# Fitting an antibody to the helices of a DUF7674 protein

The surface this antibody covers is a patch of helices and a connecting loop on a DUF7674 domain-containing protein. It mixes oily side chains, including a tryptophan, with charged arginines and glutamates.

Target sequence: MADDDAMTPEELLGRLVRLFPDFAEYWNGPDNDERDSDGSFTLHGAFGEFSAYFCERYEELPAERVQALAWLLSECMADPDSDLDDAAASGFLENVAAERFHGDFERYLIGRPLEFYAQWGEGQGL

The binder is an antibody Fv, which starts as: VH: EVQLQQSGAELVKPGASVKLSCKASGYTFDEDIMHWVKQRPGRGLEWIGRIMAFFESTKYNEKFKSKATLTVDKPSSTAYMQLSSLTSEDSAVYYCARVFYPVGDNFLYWGQGTTLTVSS VL: QAVVTQESALTTSPGETVTLTCRSSTGSKSDILYVNWVQEKPDHLFTGLIGGKSNRKPGVPARFSGSLIGNKAALTITGAQTEDEAIYFCALNVGLILVFGGGTKLTVL

Modelled complex:
């Protein structure tokens, strides 16, 4: 049975900020153009901006929080037909896949997040 | 040394509720997931549900959705499972279990089990 | 939800090699990528043996090894010992849901 309350963009942002508190400054900074003029944003916009933060800060992130993010991705990608799945896959996993940390981050992933992410690996191996 | 220490055996009457506990040590409980599992002789192992401690978000096996309620107390690193409207079918050994994912590893750790007996 | 199938019982002898298998009903390789093998001994004593595809938990004897063959996970005991008599469960972690096989009773005579 699907969850009665699909995760909203605001709820997603809140979870990302709870995992990585200094993302709040990044999100509220002057360089974030994922917010519309009325302050609204999408699931994809939230993941997109977060992907930029993640790429910039990866070496400084605590392993336990990266692991918790991987679990959040598994929750987000539980329904492959959902907007949340598409945002997590295209807005985040695809955006971070070309980074030097690809192999290191891959080790945190299981299931569909891993299947999606691994196809973008350097050298195209498993 | 990951350790999951479960509460002691329970003897309860049909229709009552019981709250089982699982105290964790040796890892960062607040940023991890706790699973609960039921075992009856001849019935194998049944996954009841899990709680992601950081968000306190739960997911349940549909079979147990109206039976079990999972919670955590982060300051004490303790997970709880409340079982309601008990019947003889709820007599079992209950385990908490944790799957650890440090960079590439996903070992399954178990509590010692709590025996629940529901007697008329 | 996936159903996991294991042999119900196997018999071996000390020194022999025995292989236990674990299959997902979906046939999906992603279901078995992070299989966990768990040993249950009398008085409900559970011990994790293998995590991930083939990672042996520290302290587990080297005679235990895990592998993946197509849509099956396999636990091989090379040189079985009488103390290996137990029930062996495989567990899949799919989308943060644990799915267990029915368990294989291994008898070592």
């Amino acid at each position: 049975m699907a969850d009665d309350d699909a995760m909203t963009p605001e709820e997603l942002l809140g979870r990302l900020v709870r995992l990585f508190p200094d993302f709040a400054e990044y999100w509220n900074g002057p360089d974030n153009d994922e917010r519309d003029s009325d302050g609204s944003f999408t699931l994809h916009g939230a993941f997109g901006e977060f992907s930029a933060y993640f790429c910039e800060r990866y070496e400084e992130l605590p392993a336990e929080r990266v692991q918790a993010l991987a679990w959040l991705l598994s929750e987000c990608m539980a329904d492959p037909d959902s907007d949340l799945d598409d945002a997590a896959a295209s807005g985040f996993l695809e955006n971070v896949a070309a980074e030097r940390f690809h192999g290191d981050f891959e080790r945190y992933l299981i299931g569909r997040p891993l299947e999606f992410y691994a196809q973008w690996g350097e050298g195209q191996g498993l | 040394e990951v350790q999951l220490q479960q509460s002691g055996a329970e003897l309860v009457k049909p229709g009552a509720s019981v709250k089982l506990s699982c105290k964790a040590s040796g890892y960062t409980f607040d940023e991890d997931i706790m699973h609960w599992v039921k075992q009856r002789p001849g019935r194998g192992l049944e996954w009841i549900g899990r709680i992601m401690a950081f968000f306190e978000s739960t997911k349940y096996n549909e079979k147990f959705k109206s039976k079990a309620t999972l919670t955590v107390d982060k300051p004490s690193s303790t997970a709880y499972m409340q079982l309601s409207s008990l019947t003889s079918e709820d007599s079992a050994v209950y385990y908490c279990a944790r799957v650890f994912y440090p960079v590439g590893d996903n070992f399954l750790y178990w509590g010692q089990g709590t025996t629940l007996t529901v007697s008329s | 939800q996936a159903v996991v199938t294991q042999e119900s019982a196997l018999t071996t002898s000390p020194g022999e090699t025995v292989t236990l298998t674990c299959r997902s009903s979906t046939g999906s390789k992603s279901d078995i990528l992070y299989v966990n093998w768990v040993q249950e001994k009398p008085d409900h004593l559970f011990t994790g043996l293998i995590g991930g595809k083939s990672n042996r938990k520290p302290g587990v004897p080297a005679r235990f090894s895990g592998s993946l063959i197509g849509n099956k996970a396999a636990l091989t005991i090379t040189g079985a010992q009488t103390e290996d008599e137990a029930i062996y469960f495989c567990a899949l972690n799919v989308g943060l849901i644990l799915v267990f096989g029915g368990g294989t009773k291994l008898t070592v005579l």

All structures and outcomes here are computed rather than measured, so any verdict on binding reflects how a predicted interface scores. Numbering is sequential along each chain, not an antibody scheme. Binder residues are marked heavy or light, and all others belong to the target. Each mutant is built on the baseline, the best design so far.

## The loops facing Tyr108 and Ile110

What does heavy Pro102Leu do in CDR-H3? It scores below the baseline and is dropped. Proline only grazes Gln67, and leucine only grazes Gln67 and Tyr108. Although heavy Glu31 gains packing on Glu64, heavy Met52 and heavy Ser57 lose their contacts with Glu75, which may explain the decline.

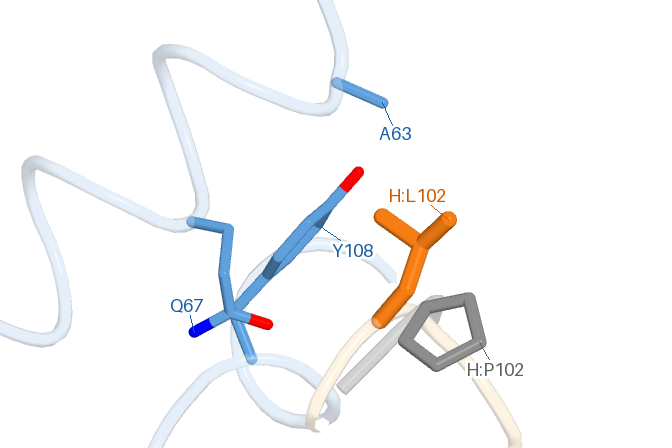
Heavy Pro102Leu, with the old side chain gray, the new one orange, and target residues Ala63, Gln67 and Tyr108 blue. Each close-up shows one of several predicted models, with close polar atoms joined by dashes; the text counts only contacts that most of the models share.

How about light Tyr34Val in CDR-L1? The mutant scores about level with the baseline, which stays. Tyrosine rests against Ile110, whereas the shorter valine hardly reaches it, so that packing appears to contribute little here.

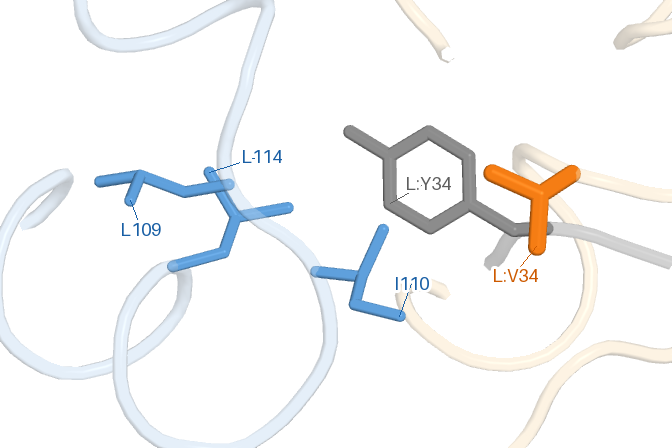
Light Tyr34Val beside target Leu109, Ile110 and Leu114.

What happens with heavy Val103Lys in CDR-H3? This one scores above the baseline and replaces it. Lysine keeps valine's packing against Arg107 and Tyr108, despite bringing a positive charge near the arginine, and light Ser30 gains contact with Gly111. Lysine's long carbon stem can pack while its charged tip reaches farther out, which may suit a site with Asp104 nearby.

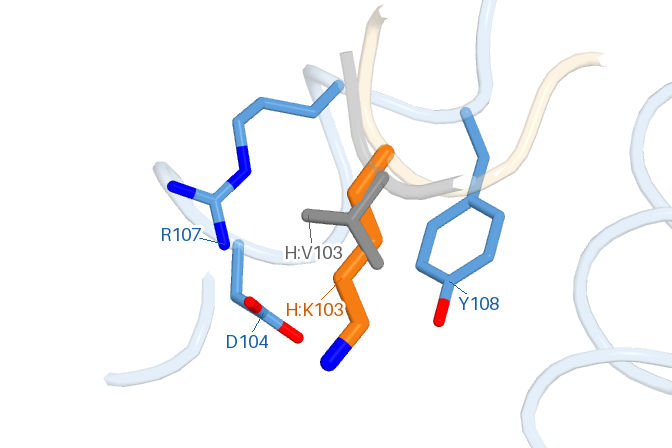
Heavy Val103Lys with target Asp104, Arg107 and Tyr108.

## Around Arg18, Trp71 and Ile110

How do heavy Arg50Gln and heavy Phe54Arg in CDR-H2 fare with heavy Pro102Arg? Together they score far below the baseline and are discarded. The model cannot place this mutant reliably, so its contacts are unknown. Plausibly it suffers from removing the salt bridge between heavy Arg50 and Glu75, and from putting a positive charge where a ring lay against Arg18, Leu19 and Arg65.

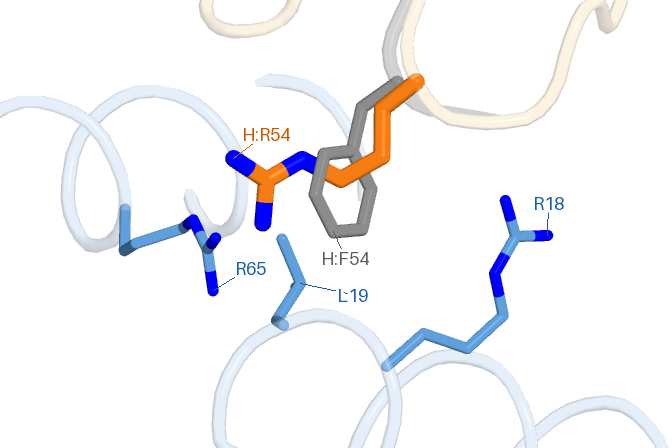
Heavy Phe54Arg laid onto the earlier design's pose, near target Arg18, Leu19 and Arg65.

What about heavy Phe54Ile, heavy Tyr101Asn and light Leu33Asn? The score is essentially unchanged, and the baseline stands. Heavy Ile54 keeps the backbone hydrogen bond to Arg18 but loses the ring's packing. Heavy Asn101 trades contact with Trp71 and Ile110 for hydrogen bonds to Gln67 and the Tyr108 backbone, while light Asn33 gives up a faint touch on Leu114. Polar gains may offset the lost packing.

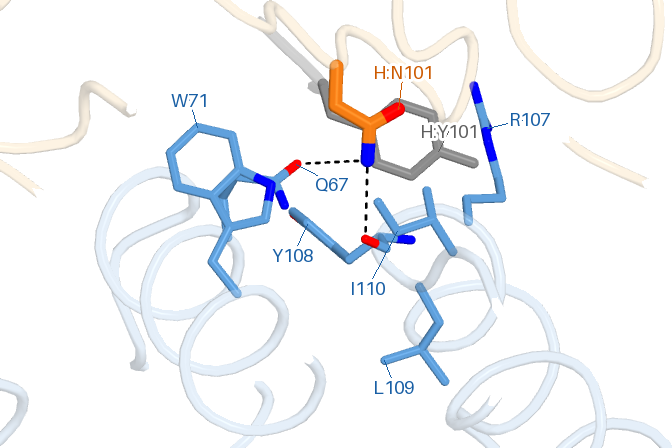
Heavy Tyr101Asn among target Gln67, Trp71, Tyr108 and Ile110.

Where do heavy Ile33Phe, heavy Gly104Gln and light Leu33Phe take the design? Its score falls far below the baseline, so none is kept. No dependable pose emerges. In the baseline, heavy Ile33 sits against Trp71 and heavy Gly104 hydrogen bonds to Arg107, backbone to backbone. Every change adds bulk, so crowding is a reasonable guess, though no single one can be blamed.

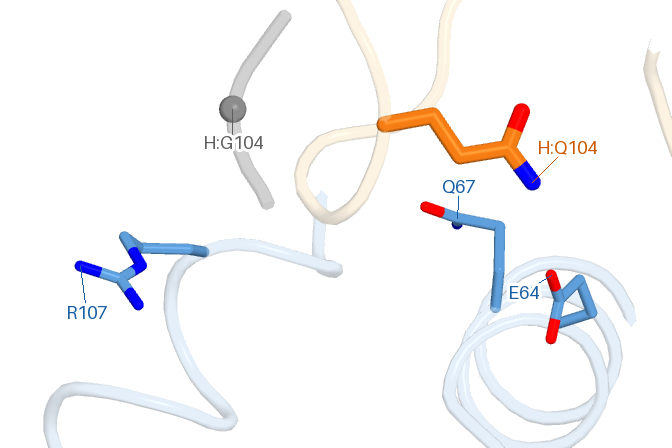
Heavy Gly104Gln overlaid on the earlier design's pose, with target Glu64, Gln67 and Arg107.

What follows from light Asn93Ser in CDR-L3? The mutant scores below the baseline, and asparagine stays. It leans on Ile110, whereas serine finds no lasting contact. Light Tyr34 also loses its hydrogen bond to the Leu109 backbone and its packing on Leu114, and light Ser30 leaves Gly111. The asparagine may therefore help position CDR-L1.

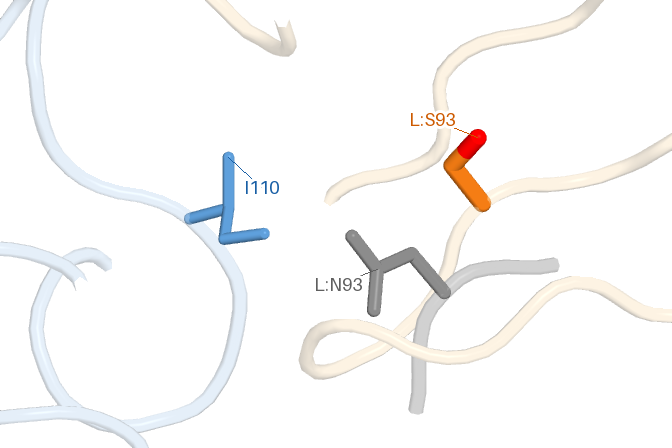
Light Asn93Ser next to target Ile110.

How does the combination of heavy Asp32Arg, heavy Phe54Val and heavy Lys103Leu do? It scores below the baseline and is set aside. Heavy position 32 remains marginal to the interface. Heavy Val54 still meets Arg18 but loses the backbone hydrogen bond, along with packing on Leu19 and Arg65. Heavy Leu103 preserves contact with Arg107 and Tyr108 without lysine's charge. Either the lost contacts or the missing charge could matter.

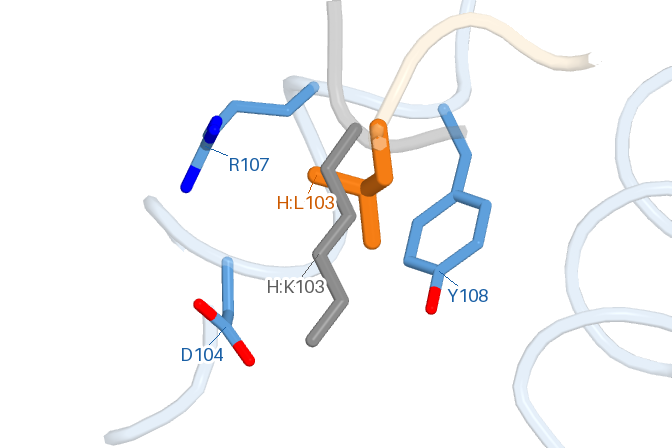
Heavy Lys103Leu beside target Asp104, Arg107 and Tyr108.

And heavy Phe55Val with heavy Ser57Gln, both in CDR-H2? The pair scores far below the baseline and goes no further. Its placement is too uncertain to read contacts from. The original ring lies across Arg15, Arg18, Leu19 and Leu72, while the serine only skims Arg15 and Glu75. Valine probably cannot fill the ring's space, although the larger glutamine may also interfere.

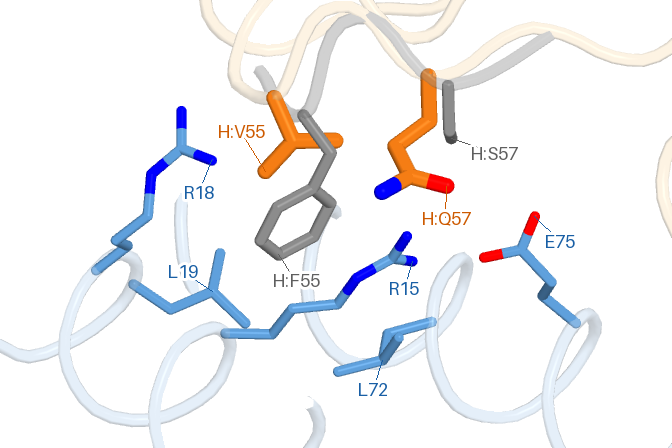
Heavy Phe55Val and heavy Ser57Gln laid onto the earlier design's pose, with target Arg15, Arg18, Leu19, Leu72 and Glu75.

## The patches at Leu114 and Gln67

What do light Ser30Ile and light Leu96Ile bring? They score above the baseline, and both carry forward. Where serine meets only Gly111, light Ile30 also reaches Leu114 and Glu115. Light Ile96 covers Trp71 and Ser74 just as leucine does. The broader CDR-L1 packing is the likelier explanation, but the changes are not tested separately.

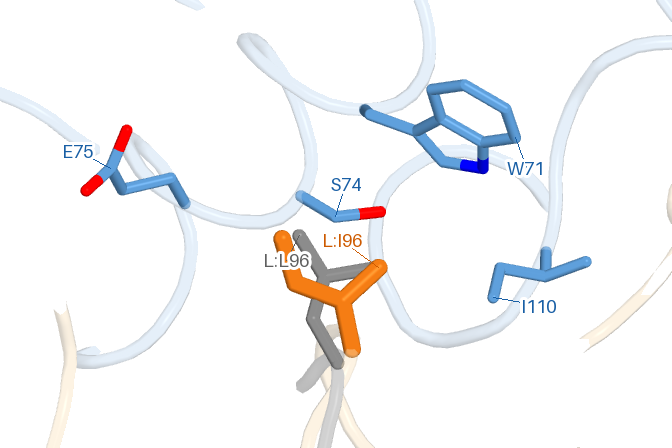
Light Leu96Ile with target Trp71, Ser74, Glu75 and Ile110.

What if heavy Phe54Ile, heavy Tyr101Phe and heavy Pro102Leu come together? Scoring above the baseline, this mutant becomes the new one. Heavy Ile54 holds on to Arg18 while releasing Leu19 and Arg65. Heavy Phe101 keeps Ile110 and adds Gln67 and Tyr108, heavy Leu102 settles against Ala63 and Gln67, and heavy Lys103 gains a backbone hydrogen bond to Gln67. The same leucine lowers the score when introduced alone into the starting design, so its value seems to depend on its neighbours.

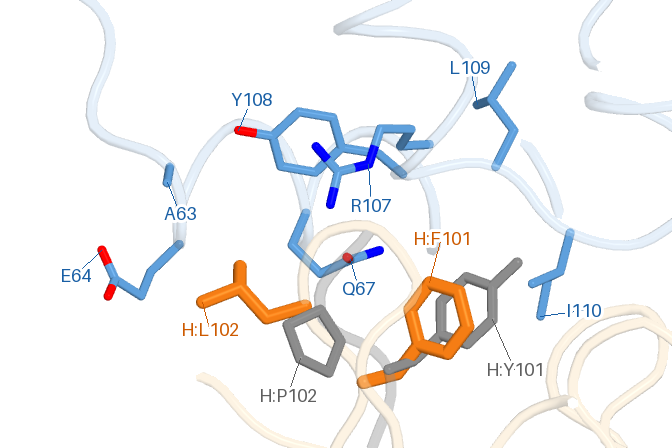
Heavy Tyr101Phe and heavy Pro102Leu among target Ala63, Gln67, Tyr108 and Ile110.

How does heavy Leu102Phe compare? It scores below the baseline, so leucine remains. The ring keeps Ala63 but exchanges Gln67 for Tyr108, and the backbone bond from heavy Lys103 to Gln67 disappears. Contacts gained elsewhere apparently fail to make up for leaving Gln67.

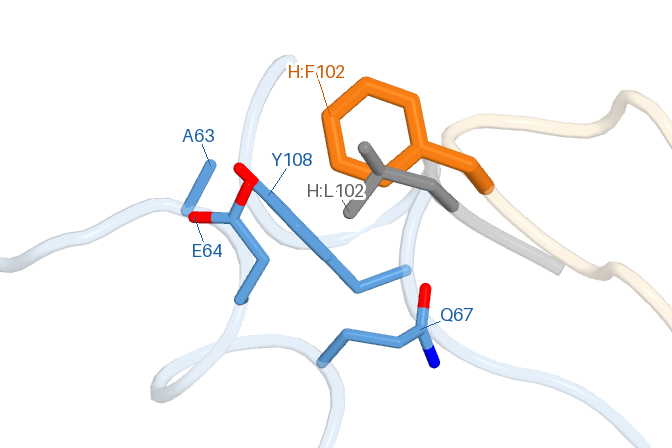
Heavy Leu102Phe near target Ala63, Glu64, Gln67 and Tyr108.

## The surfaces around Leu19 and Arg107

What comes of heavy Phe55Leu plus light Ile96Phe? The score lands far below the baseline, and neither is adopted. Heavy Leu55 retains Leu19 and Leu72 but loses Arg15 and Arg18, while light Phe96 keeps the same partners and heavy Ile54 stops packing on Arg18. An aromatic face can lie along arginine side chains in a way leucine cannot, which may account for part of the drop.

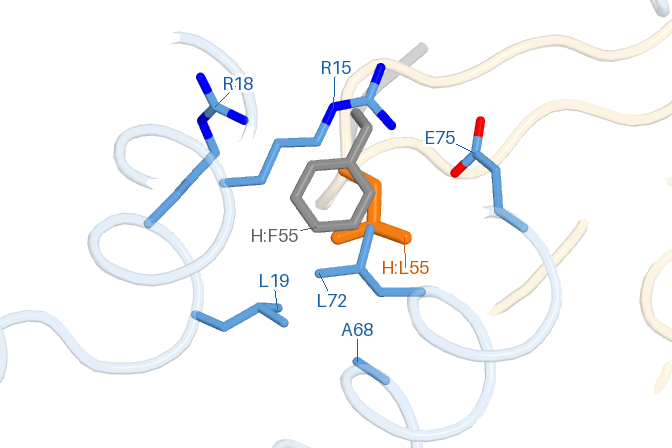
Heavy Phe55Leu with target Arg15, Arg18, Leu19 and Leu72.

How do heavy Phe55Trp, heavy Gly104Arg and light Ile30Trp perform? They score far below the baseline and are left behind. Heavy Trp55 keeps the old partners and adds a hydrogen bond to the Arg15 backbone. Heavy Arg104 preserves its backbone bond but presses a positive side chain against Arg107, and light Trp30 swaps Gly111 and Leu126 for Ala118. Repulsion and bulk are suspects, though the contacts do not clearly explain so large a fall.

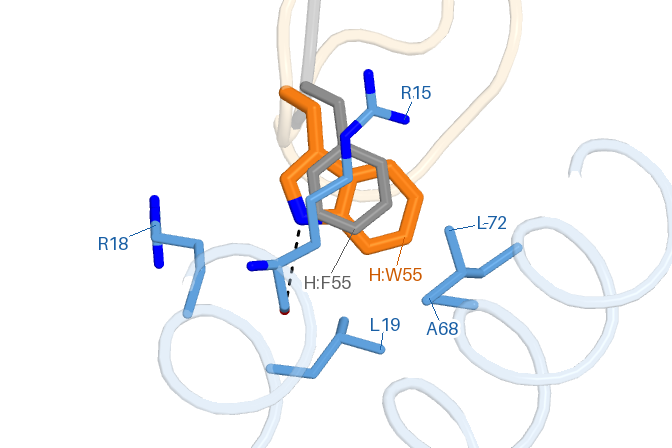
Heavy Phe55Trp beside target Arg15, Arg18, Leu19, Ala68 and Leu72.

What does heavy Lys103Met do on its own? Methionine scores below lysine, which stays. It still lies against Arg107 and Tyr108, but loses the salt bridge to Asp104 and the backbone hydrogen bond to Arg107 that lysine makes in this baseline. That suggests the charged tip contributes something packing cannot replace.

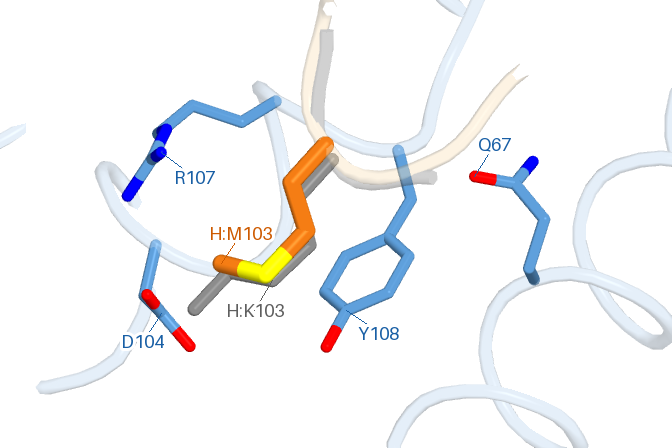
Heavy Lys103Met among target Gln67, Asp104, Arg107 and Tyr108.

What about heavy Glu56Asp, heavy Lys103Gly and light Ile30Leu? This mutant scores below the baseline and is not retained. Heavy Asp56 loses a glancing contact with Met1. Heavy Gly103 keeps the backbone bonds but has no side chain for packing or a salt bridge, and light Leu30 lets go of Gly111 and Leu126. The cost may well be shared.

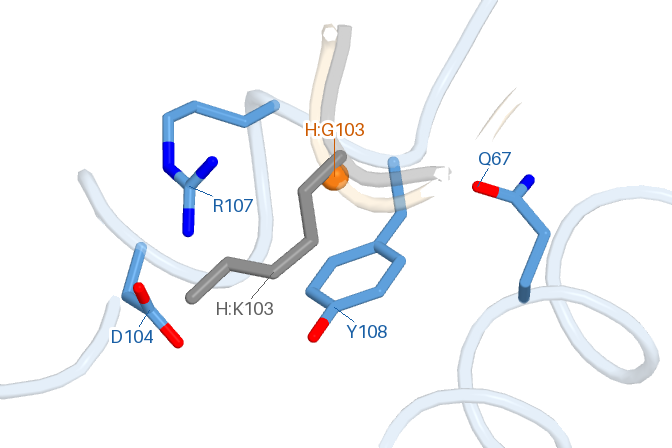
Heavy Lys103Gly with target Gln67, Asp104, Arg107 and Tyr108.

## The whole interface

The best design scores far above the start. Its heavy chain carries Phe54Ile, Tyr101Phe, Pro102Leu and Val103Lys, and its light chain carries Ser30Ile and Leu96Ile.

Its sequence: VH: EVQLQQSGAELVKPGASVKLSCKASGYTFDEDIMHWVKQRPGRGLEWIGRIMAIFESTKYNEKFKSKATLTVDKPSSTAYMQLSSLTSEDSAVYYCARVFFLKGDNFLYWGQGTTLTVSS VL: QAVVTQESALTTSPGETVTLTCRSSTGSKIDILYVNWVQEKPDHLFTGLIGGKSNRKPGVPARFSGSLIGNKAALTITGAQTEDEAIYFCALNVGIILVFGGGTKLTVL

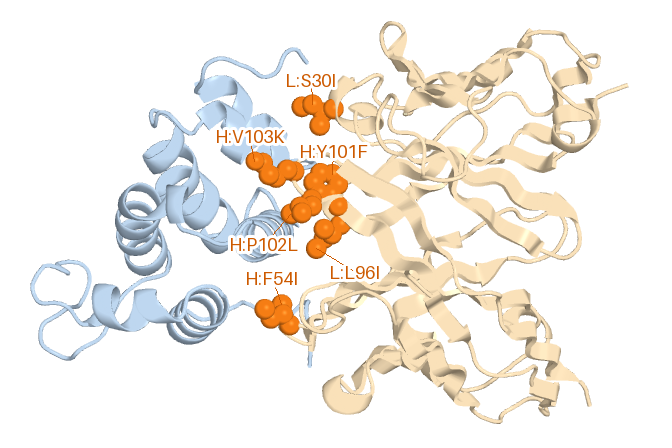
The final complex, with the target pale blue, the binder pale orange and side chains that differ from the start as orange spheres.

In CDR-H3, the predictions favor lysine at heavy 103, lying along Arg107 and Tyr108 and pairing with Asp104. This preference has the most direct support, since lysine outscores both valine and methionine in single changes. Beside it, they favor heavy Phe101 and heavy Leu102 in combination, covering Gln67 and its surroundings.

Elsewhere, mostly on evidence from grouped changes, they favor phenylalanine at heavy 55 against Arg15, Arg18, Leu19 and Leu72, and glycine at heavy 104 against the Arg107 backbone. Isoleucine suits heavy 54 at Arg18, light 30 at Leu114, and heavy 33 and light 96 at Trp71. Light 93 does better as asparagine than as serine.

The things to avoid, by these predictions, are losing the ring at heavy 55, removing the charge at heavy 103, putting arginine at heavy 54 or 104 beside the target's own arginines, and replacing the interface's isoleucines and leucines with large aromatic rings.